# A nanobody against a nickel/cobalt transporter regulator

Our target is a nickel/cobalt transporter regulator from Aurantimonadaceae.

Target sequence: MRKLAGIAGFALIASSALADTAQPATSNVNVYQYALEHPANDTSVPFLPVLGESVPAKVKIEEPQKGGRYGYFYYAGQPIIVDLATRSVVRIGQ

Starting nanobody, numbered sequentially along its chain: QVQLQESGGGLVQAGGSLRLSCAASGNISSLYGMGWYRQAPGKEREFVAAIRKNGKTEYADSVKGRFTISRDNAKNTVYLQMNSLKPEDTAVYYCASMRTGYWGQGTQVTVSS

This is the structural model for those sequences.
Amino acid sequence: MRKLAGIAGFALIASSALADTAQPATSNVNVYQYALEHPANDTSVPFLPVLGESVPAKVKIEEPQKGGRYGYFYYAGQPIIVDLATRSVVRIGQ
Amino acid sequence: QVQLQESGGGLVQAGGSLRLSCAASGNISSLYGMGWYRQAPGKEREFVAAIRKNGKTEYADSVKGRFTISRDNAKNTVYLQMNSLKPEDTAVYYCASMRTGYWGQGTQVTVSS
Repeated sequence: MRKLAGIAGFALIASSALADTAQPATSNVNVYQYALEHPANDTSVPFLPVLGESVPAKVKIEEPQKGGRYGYFYYAGQPIIVDLATRSVVRIGQ
Repeated sequence: QVQLQESGGGLVQAGGSLRLSCAASGNISSLYGMGWYRQAPGKEREFVAAIRKNGKTEYADSVKGRFTISRDNAKNTVYLQMNSLKPEDTAVYYCASMRTGYWGQGTQVTVSS
């Protein structure tokens, strides 16, 4: 089985394939680690993130992958991980 | 385990003041940020005020200038001083911790016109 990372083959399915399509990578994306590598500005919305509680609609949530389960935002210099189906905080920092 | 206990609620006339307390079991400095939420009957719980680990404070627009959050680390207690109370401030007030997600039982504040 061959991924074309070369010339035209490089382009054909490669944009999907090199990582064997995004599917394996997306199923294994560590959103917390991604957030550390892609920091965002702290939210300007005044609130206290609380584990298990919802995030205000005004807060912009970064989504590392389309259709993924989790997103993140930054608060007080820390990444806060959000379950996108419930829009609730599932991890704060570290 | 962290336990949060609110106190200081009650009935007060509009324009009056109350001070809420939130006593935390254990070391409050390990909780990162703490704050207050409130919930009126039939409404969603809403943010009121927060104090960060470094002492910075945040307030909902509806309470800025009237409410002050503070912290006494020696007593493991967070306070909410509420001045110039309005009937719209009537709610159950909950203390919360950022890191653990635990809520107190809540304390009722009722502001009569």

Every structure and binding effect we discuss is predicted by computation, and none is measured.

## CDR2 and CDR3 along the target's loop

We begin with asparagine in place of the binder's Tyr32, serine for Ala50, threonine for Ala96 and aspartate for Gly101. Ala50 rests on target Leu48, while the others graze target Gln94, Leu48, Val50 and Leu51. Relative to the starting design, our template, these mutations make the predicted interaction far weaker. No reliable pose emerges. Polar groups may suit this greasy surface poorly, but we cannot single one out.

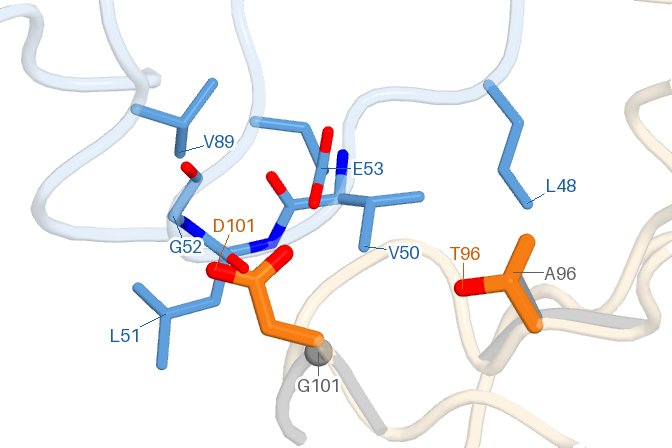
Aspartate for Gly101 and threonine for Ala96, laid onto the earlier pose near target Leu48, Val50, Leu51 and Glu53, with old side chains gray, new ones orange and target residues blue. Throughout, dashed lines are the polar contacts of just the one model drawn; the text goes by what most predictions agree on, which may be fewer bonds.

Now take asparagine in place of Glu58, a CDR2 residue that lies against target Tyr75 and hydrogen-bonds to it. Under this mutation, the modelled interface becomes neither stronger nor weaker, so we keep the template. Asparagine only brushes target Pro46, Phe47 and Tyr75, which suggests the hydrogen bond is dispensable.

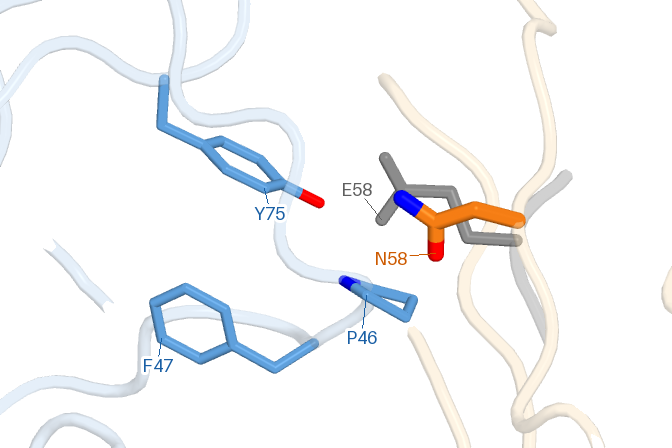
Asparagine for Glu58, with target Pro46, Phe47 and Tyr75.

In CDR3, we put arginine in place of Gly101, which hardly reaches target Leu51. The predicted interface is plausibly more stable, and this mutant becomes the template. Arginine lies against Leu51, probably using its long hydrocarbon stem, and the binder's Glu58 gains a hydrogen bond to the backbone of target Phe47.

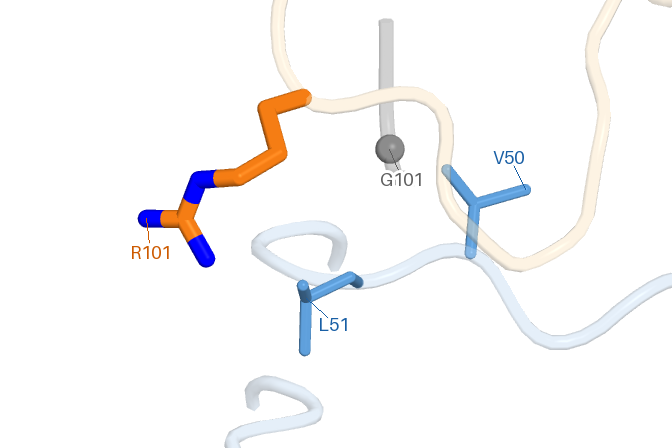
Arginine for Gly101, with target Val50 and Leu51.

## Around target Leu48

Here we have leucine in place of Gly33, phenylalanine for Ala96, lysine for Arg99 and proline for Thr100. The old residues make only glancing contacts, with target Leu48, Val50, Leu51 and Ile92. This mutant shows much poorer predicted binding. It has no dependable pose, perhaps because of added bulk or because proline constrains CDR3.

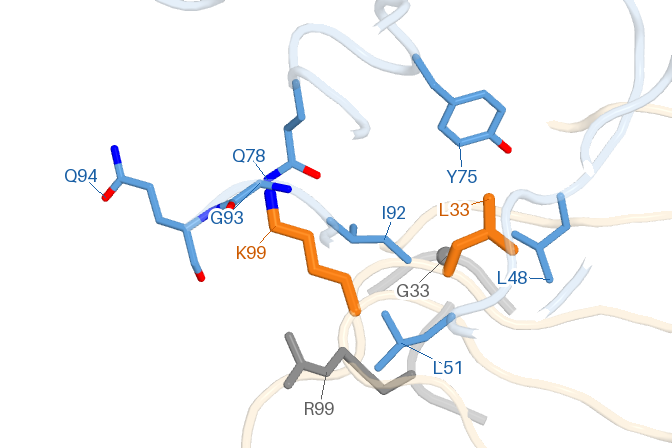
Lysine for Arg99 and leucine for Gly33, laid onto the earlier pose near target Leu48, Leu51, Tyr75 and Ile92.

Consider tryptophan alone in place of Ala96, which skims target Leu48 and Val50. Relative to the template, it makes the computed interaction far weaker. The binder finds no clear placement, and the likely reason is too little room for so large a ring.

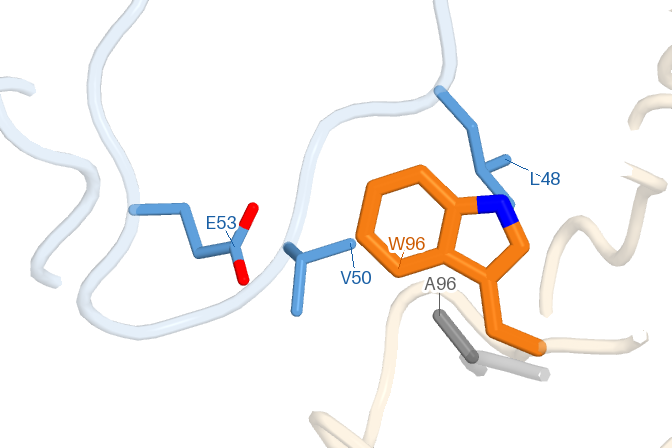
Tryptophan for Ala96, with target Leu48, Val50 and Glu53.

Next come asparagine in place of Gly35, methionine for Arg52, and valine for both Glu58 and Tyr59. Gly35 and Tyr59 graze target Leu48 and Pro46, respectively. Arg52 leans on target Tyr75 and Ala76, while Glu58 touches target Pro46 and hydrogen-bonds to target Phe47 and Tyr75. Under these mutations, the predicted interface becomes much weaker. With no trustworthy pose, we cannot apportion the blame.

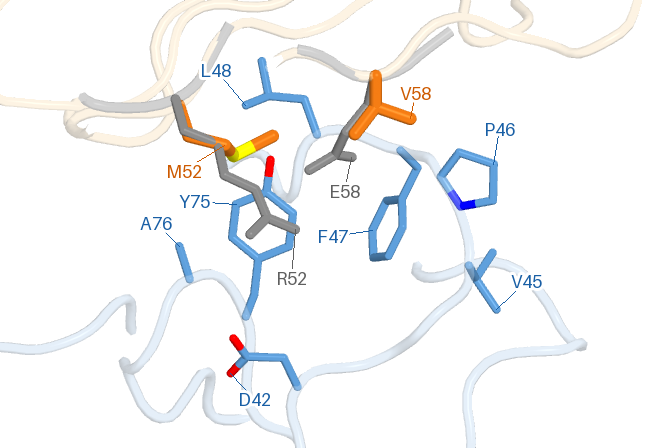
Methionine for Arg52 and valine for Glu58, laid onto the earlier pose near target Pro46, Phe47, Tyr75 and Ala76.

## CDR3 and the target's hydrophobic patch

The binder's Met98 nestles among target Leu48, Pro49, Tyr75 and Ile92, and its backbone hydrogen-bonds to that of target Leu51. With leucine in its place, the modelled interface is plausibly far less stable. No convincing pose remains. Leucine is hydrophobic too, so the site probably needs methionine's slim, flexible shape.

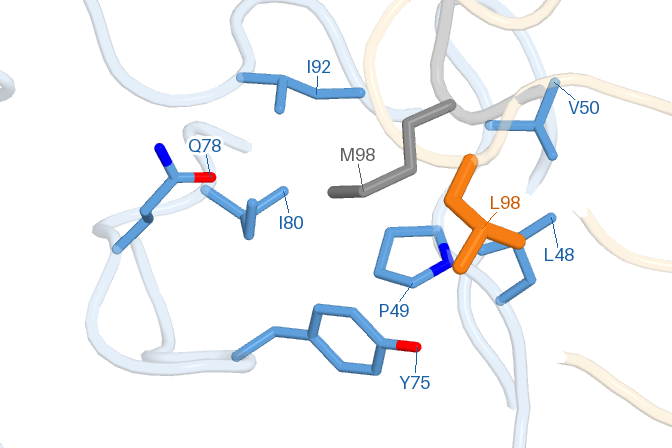
Leucine for Met98, laid onto the earlier pose among target Leu48, Pro49, Tyr75 and Ile92.

We return to Arg101, which rests on target Leu51, and put aspartate in its place. The mutant shows much poorer predicted binding, and its placement is uncertain. A short, negative side chain likely covers leucine poorly, and it may also be repelled by the target's nearby Glu53.

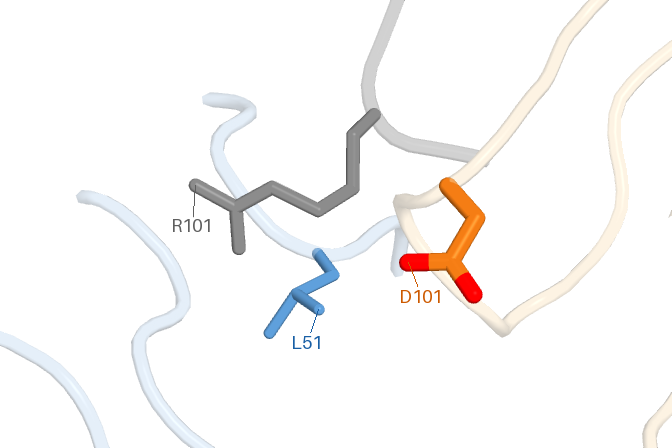
Aspartate for Arg101, laid onto the earlier pose beside target Leu51.

What about valine in place of Ala96, with its light touch on target Leu48 and Val50? Relative to the template, this makes the predicted interaction stronger, and we carry it forward. Valine settles against Val50, although the binder's Trp103 loses its hydrogen bond to target Glu53. A modest hydrophobic addition seems to fill a gap too small for tryptophan.

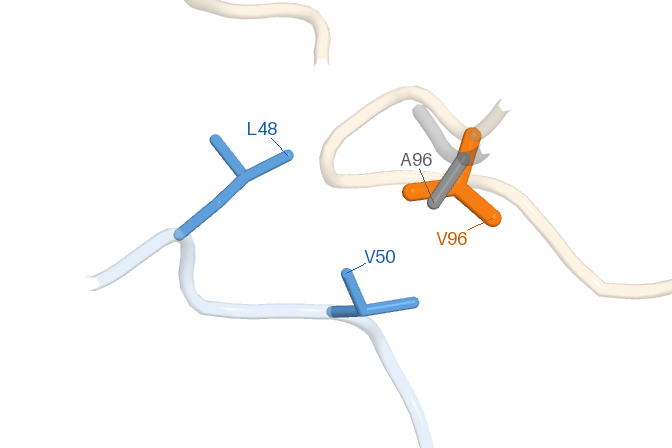
Valine for Ala96, with target Leu48 and Val50.

Now we put phenylalanine in place of Met98, amid target Leu48, Pro49, Tyr75 and Ile92. Under this mutation, the computed interface becomes far weaker. The ring touches the same four residues, but the backbone hydrogen bond to target Leu51 disappears. As with leucine, shape appears to matter, and the rigid ring may push the backbone out of position.

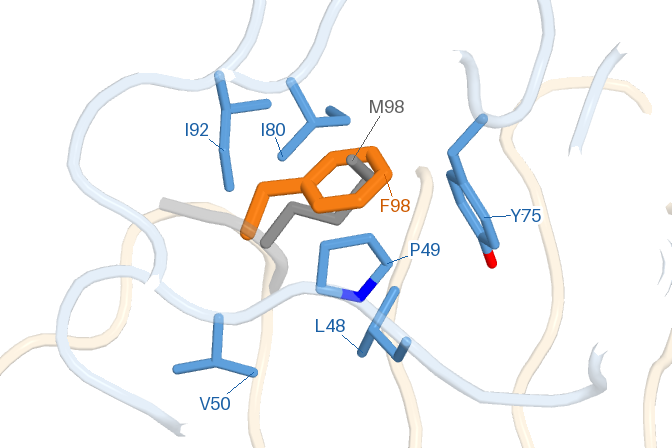
Phenylalanine for Met98, with target Leu48, Pro49, Tyr75 and Ile92.

## The CDR loops near target Tyr75

This mutant has tyrosine in place of Ala50, tryptophan for Arg52, phenylalanine for Thr100 and tyrosine for Arg101. Ala50, Arg52 and Arg101 sit against target Leu48, Tyr75 and Leu51, respectively, and Thr100 skims target Val50 and Leu51. The predicted interface is plausibly much less stable. No pose is well supported, and four new rings may simply crowd the surface.

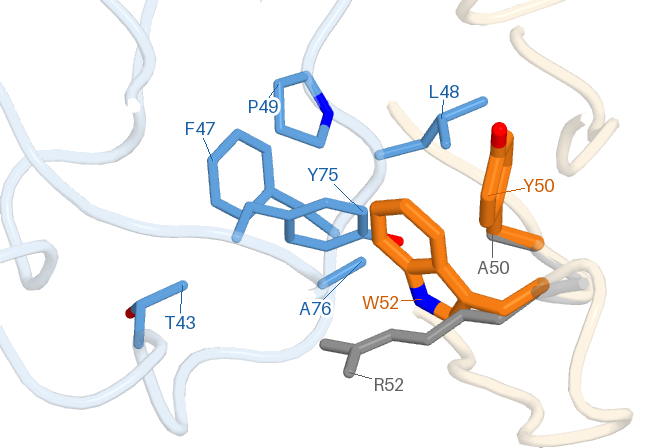
Tryptophan for Arg52 and tyrosine for Ala50, laid onto the earlier pose near target Leu48, Tyr75 and Ala76.

Now take leucine in place of Tyr32, alanine for Gly33, methionine for Arg52 and tyrosine for Val96. The old residues meet target Gln78, Leu48 (faintly), Tyr75 and Val50, in that order. This mutant shows poorer predicted binding. Those contacts all survive, and the binder's Met52 and Arg101 also reach target Ala76 and Gly52, respectively, so the contacts do not explain the loss.

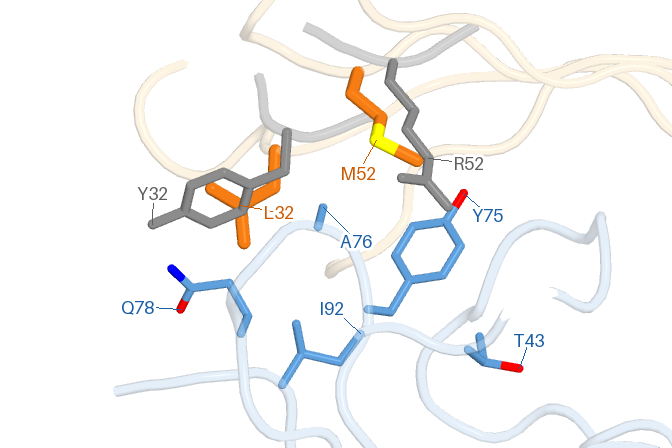
Methionine for Arg52 and leucine for Tyr32, with target Tyr75, Ala76 and Gln78.

We next combine isoleucine in place of Tyr32, arginine for Lys53, asparagine for Glu58 and leucine for Arg99. Tyr32 lies on target Gln78, Lys53 has no steady partner, and Arg99 grazes target Ile92 and Gln94. Glu58 still touches target Pro46 and hydrogen-bonds to target Phe47 and Tyr75. Relative to the template, these mutations make the modelled interaction stronger, and all four carry forward.

Ile32 keeps the Gln78 contact, Arg53 stays free, and Asn58 holds only Pro46. Leu99 now presses on Ile92, and the binder's Trp103 gains contact with target Val50. That extra hydrophobic packing could explain the gain, though no mutant isolates it.

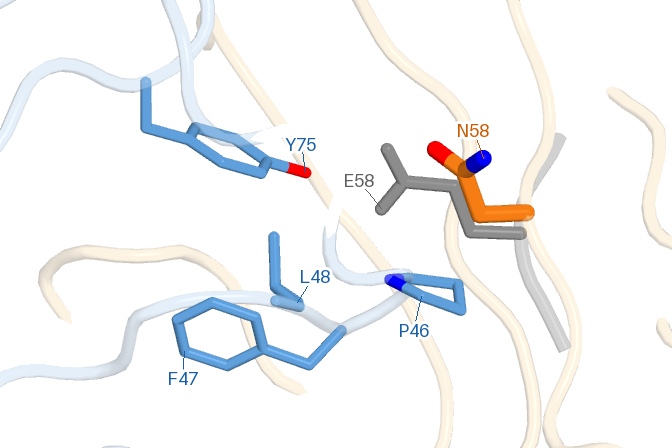
Asparagine for Glu58, with target Pro46, Phe47, Leu48 and Tyr75.

## The base of CDR3 and its neighboring loops

The binder's Ser97 only just reaches target Val50. Under valine in its place, the predicted interface becomes much weaker, with no credible pose. So slight a contact explains little, but serine may help shape CDR3.

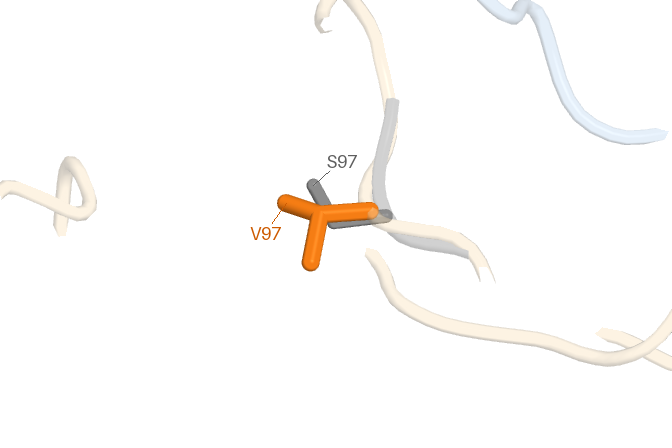
Valine for Ser97, with no target residue close enough to be drawn.

Next door, we put tyrosine alone in place of Val96, which sits against target Val50. The computed interface is plausibly far less stable, and the binder has no settled placement. Bulk is again the likely trouble. Still, tyrosine does reach Val50 in the earlier combination, so the penalty seems to depend on its surroundings.

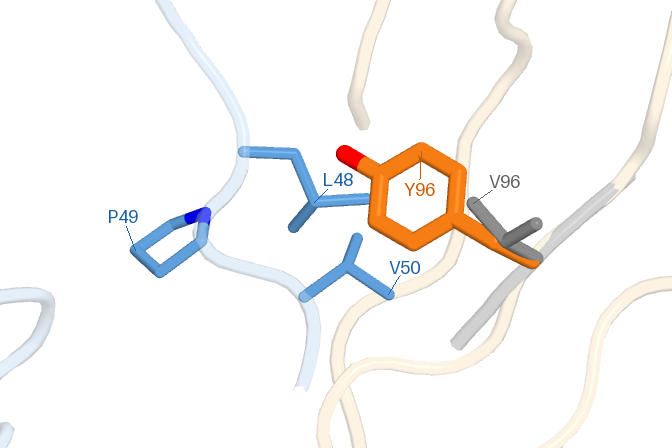
Tyrosine for Val96, laid onto the earlier pose near target Leu48, Pro49 and Val50.

Consider arginine in place of Gly33, asparagine for Gly35, serine for Arg52 and histidine for Tyr59. Both glycines skim target Leu48, Arg52 leans on target Tyr75 and Ala76, and Tyr59 brushes target Pro46. This mutant shows poorer predicted binding, and it docks differently. Arg33 lies on target Leu36, Pro39 and Tyr74, and Asn35 hydrogen-bonds to the backbone of target Gly77. Ser52 has only faint contacts and His59 no steady ones. Enlarging the glycines may obstruct the original fit.

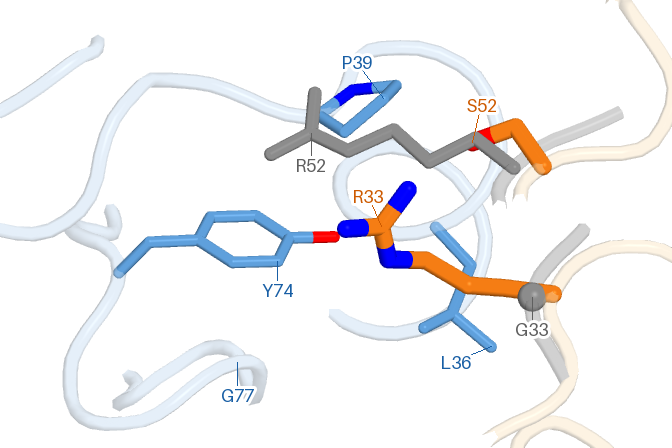
Serine for Arg52 and arginine for Gly33, with the old binder laid onto the new pose near target Leu36, Pro39, Tyr74 and Gly77.

## What this target wants

The best design carries Ile32, Arg53, Asn58, Val96, Leu99 and Arg101. Its interface is confidently modelled, and it is predicted to bind far better than the starting nanobody.

Its sequence: QVQLQESGGGLVQAGGSLRLSCAASGNISSLIGMGWYRQAPGKEREFVAAIRRNGKTNYADSVKGRFTISRDNAKNTVYLQMNSLKPEDTAVYYCVSMLTRYWGQGTQVTVSS

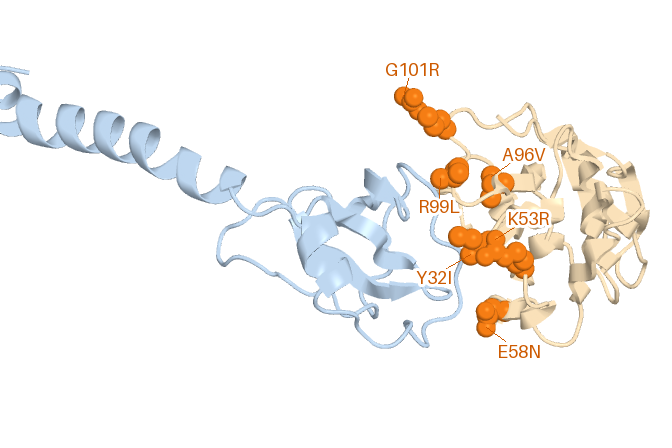
The final complex, with the target pale blue, the binder pale orange and side chains that differ from the start as orange spheres.

The predictions favor well-fitted hydrophobic cover of the target's loop from Pro46 to Leu51, together with its Tyr75 and Ile92. On the binder, that means flexible methionine at 98, compact valine at 96 and arginine at 101 against target Leu51. Leucine at 99 and isoleucine at 32 have support only within a combination, and position 58 can do without its hydrogen bonds.

The binder's Ala50 and Arg52 stay, covering target Leu48 and Tyr75, as do its framework contacts, which no mutant tests. Tyr37 hydrogen-bonds to the backbone of target Leu48, Arg45 forms a salt bridge with target Glu53, and the binder's Phe47 and Trp103 lie along the loop.

The predictions argue against aromatic rings at binder position 96, valine at 97, leucine or phenylalanine at 98 and aspartate at 101. More tentatively, since those mutations come only in groups, they also discourage enlarging the binder's Gly33 and Gly35.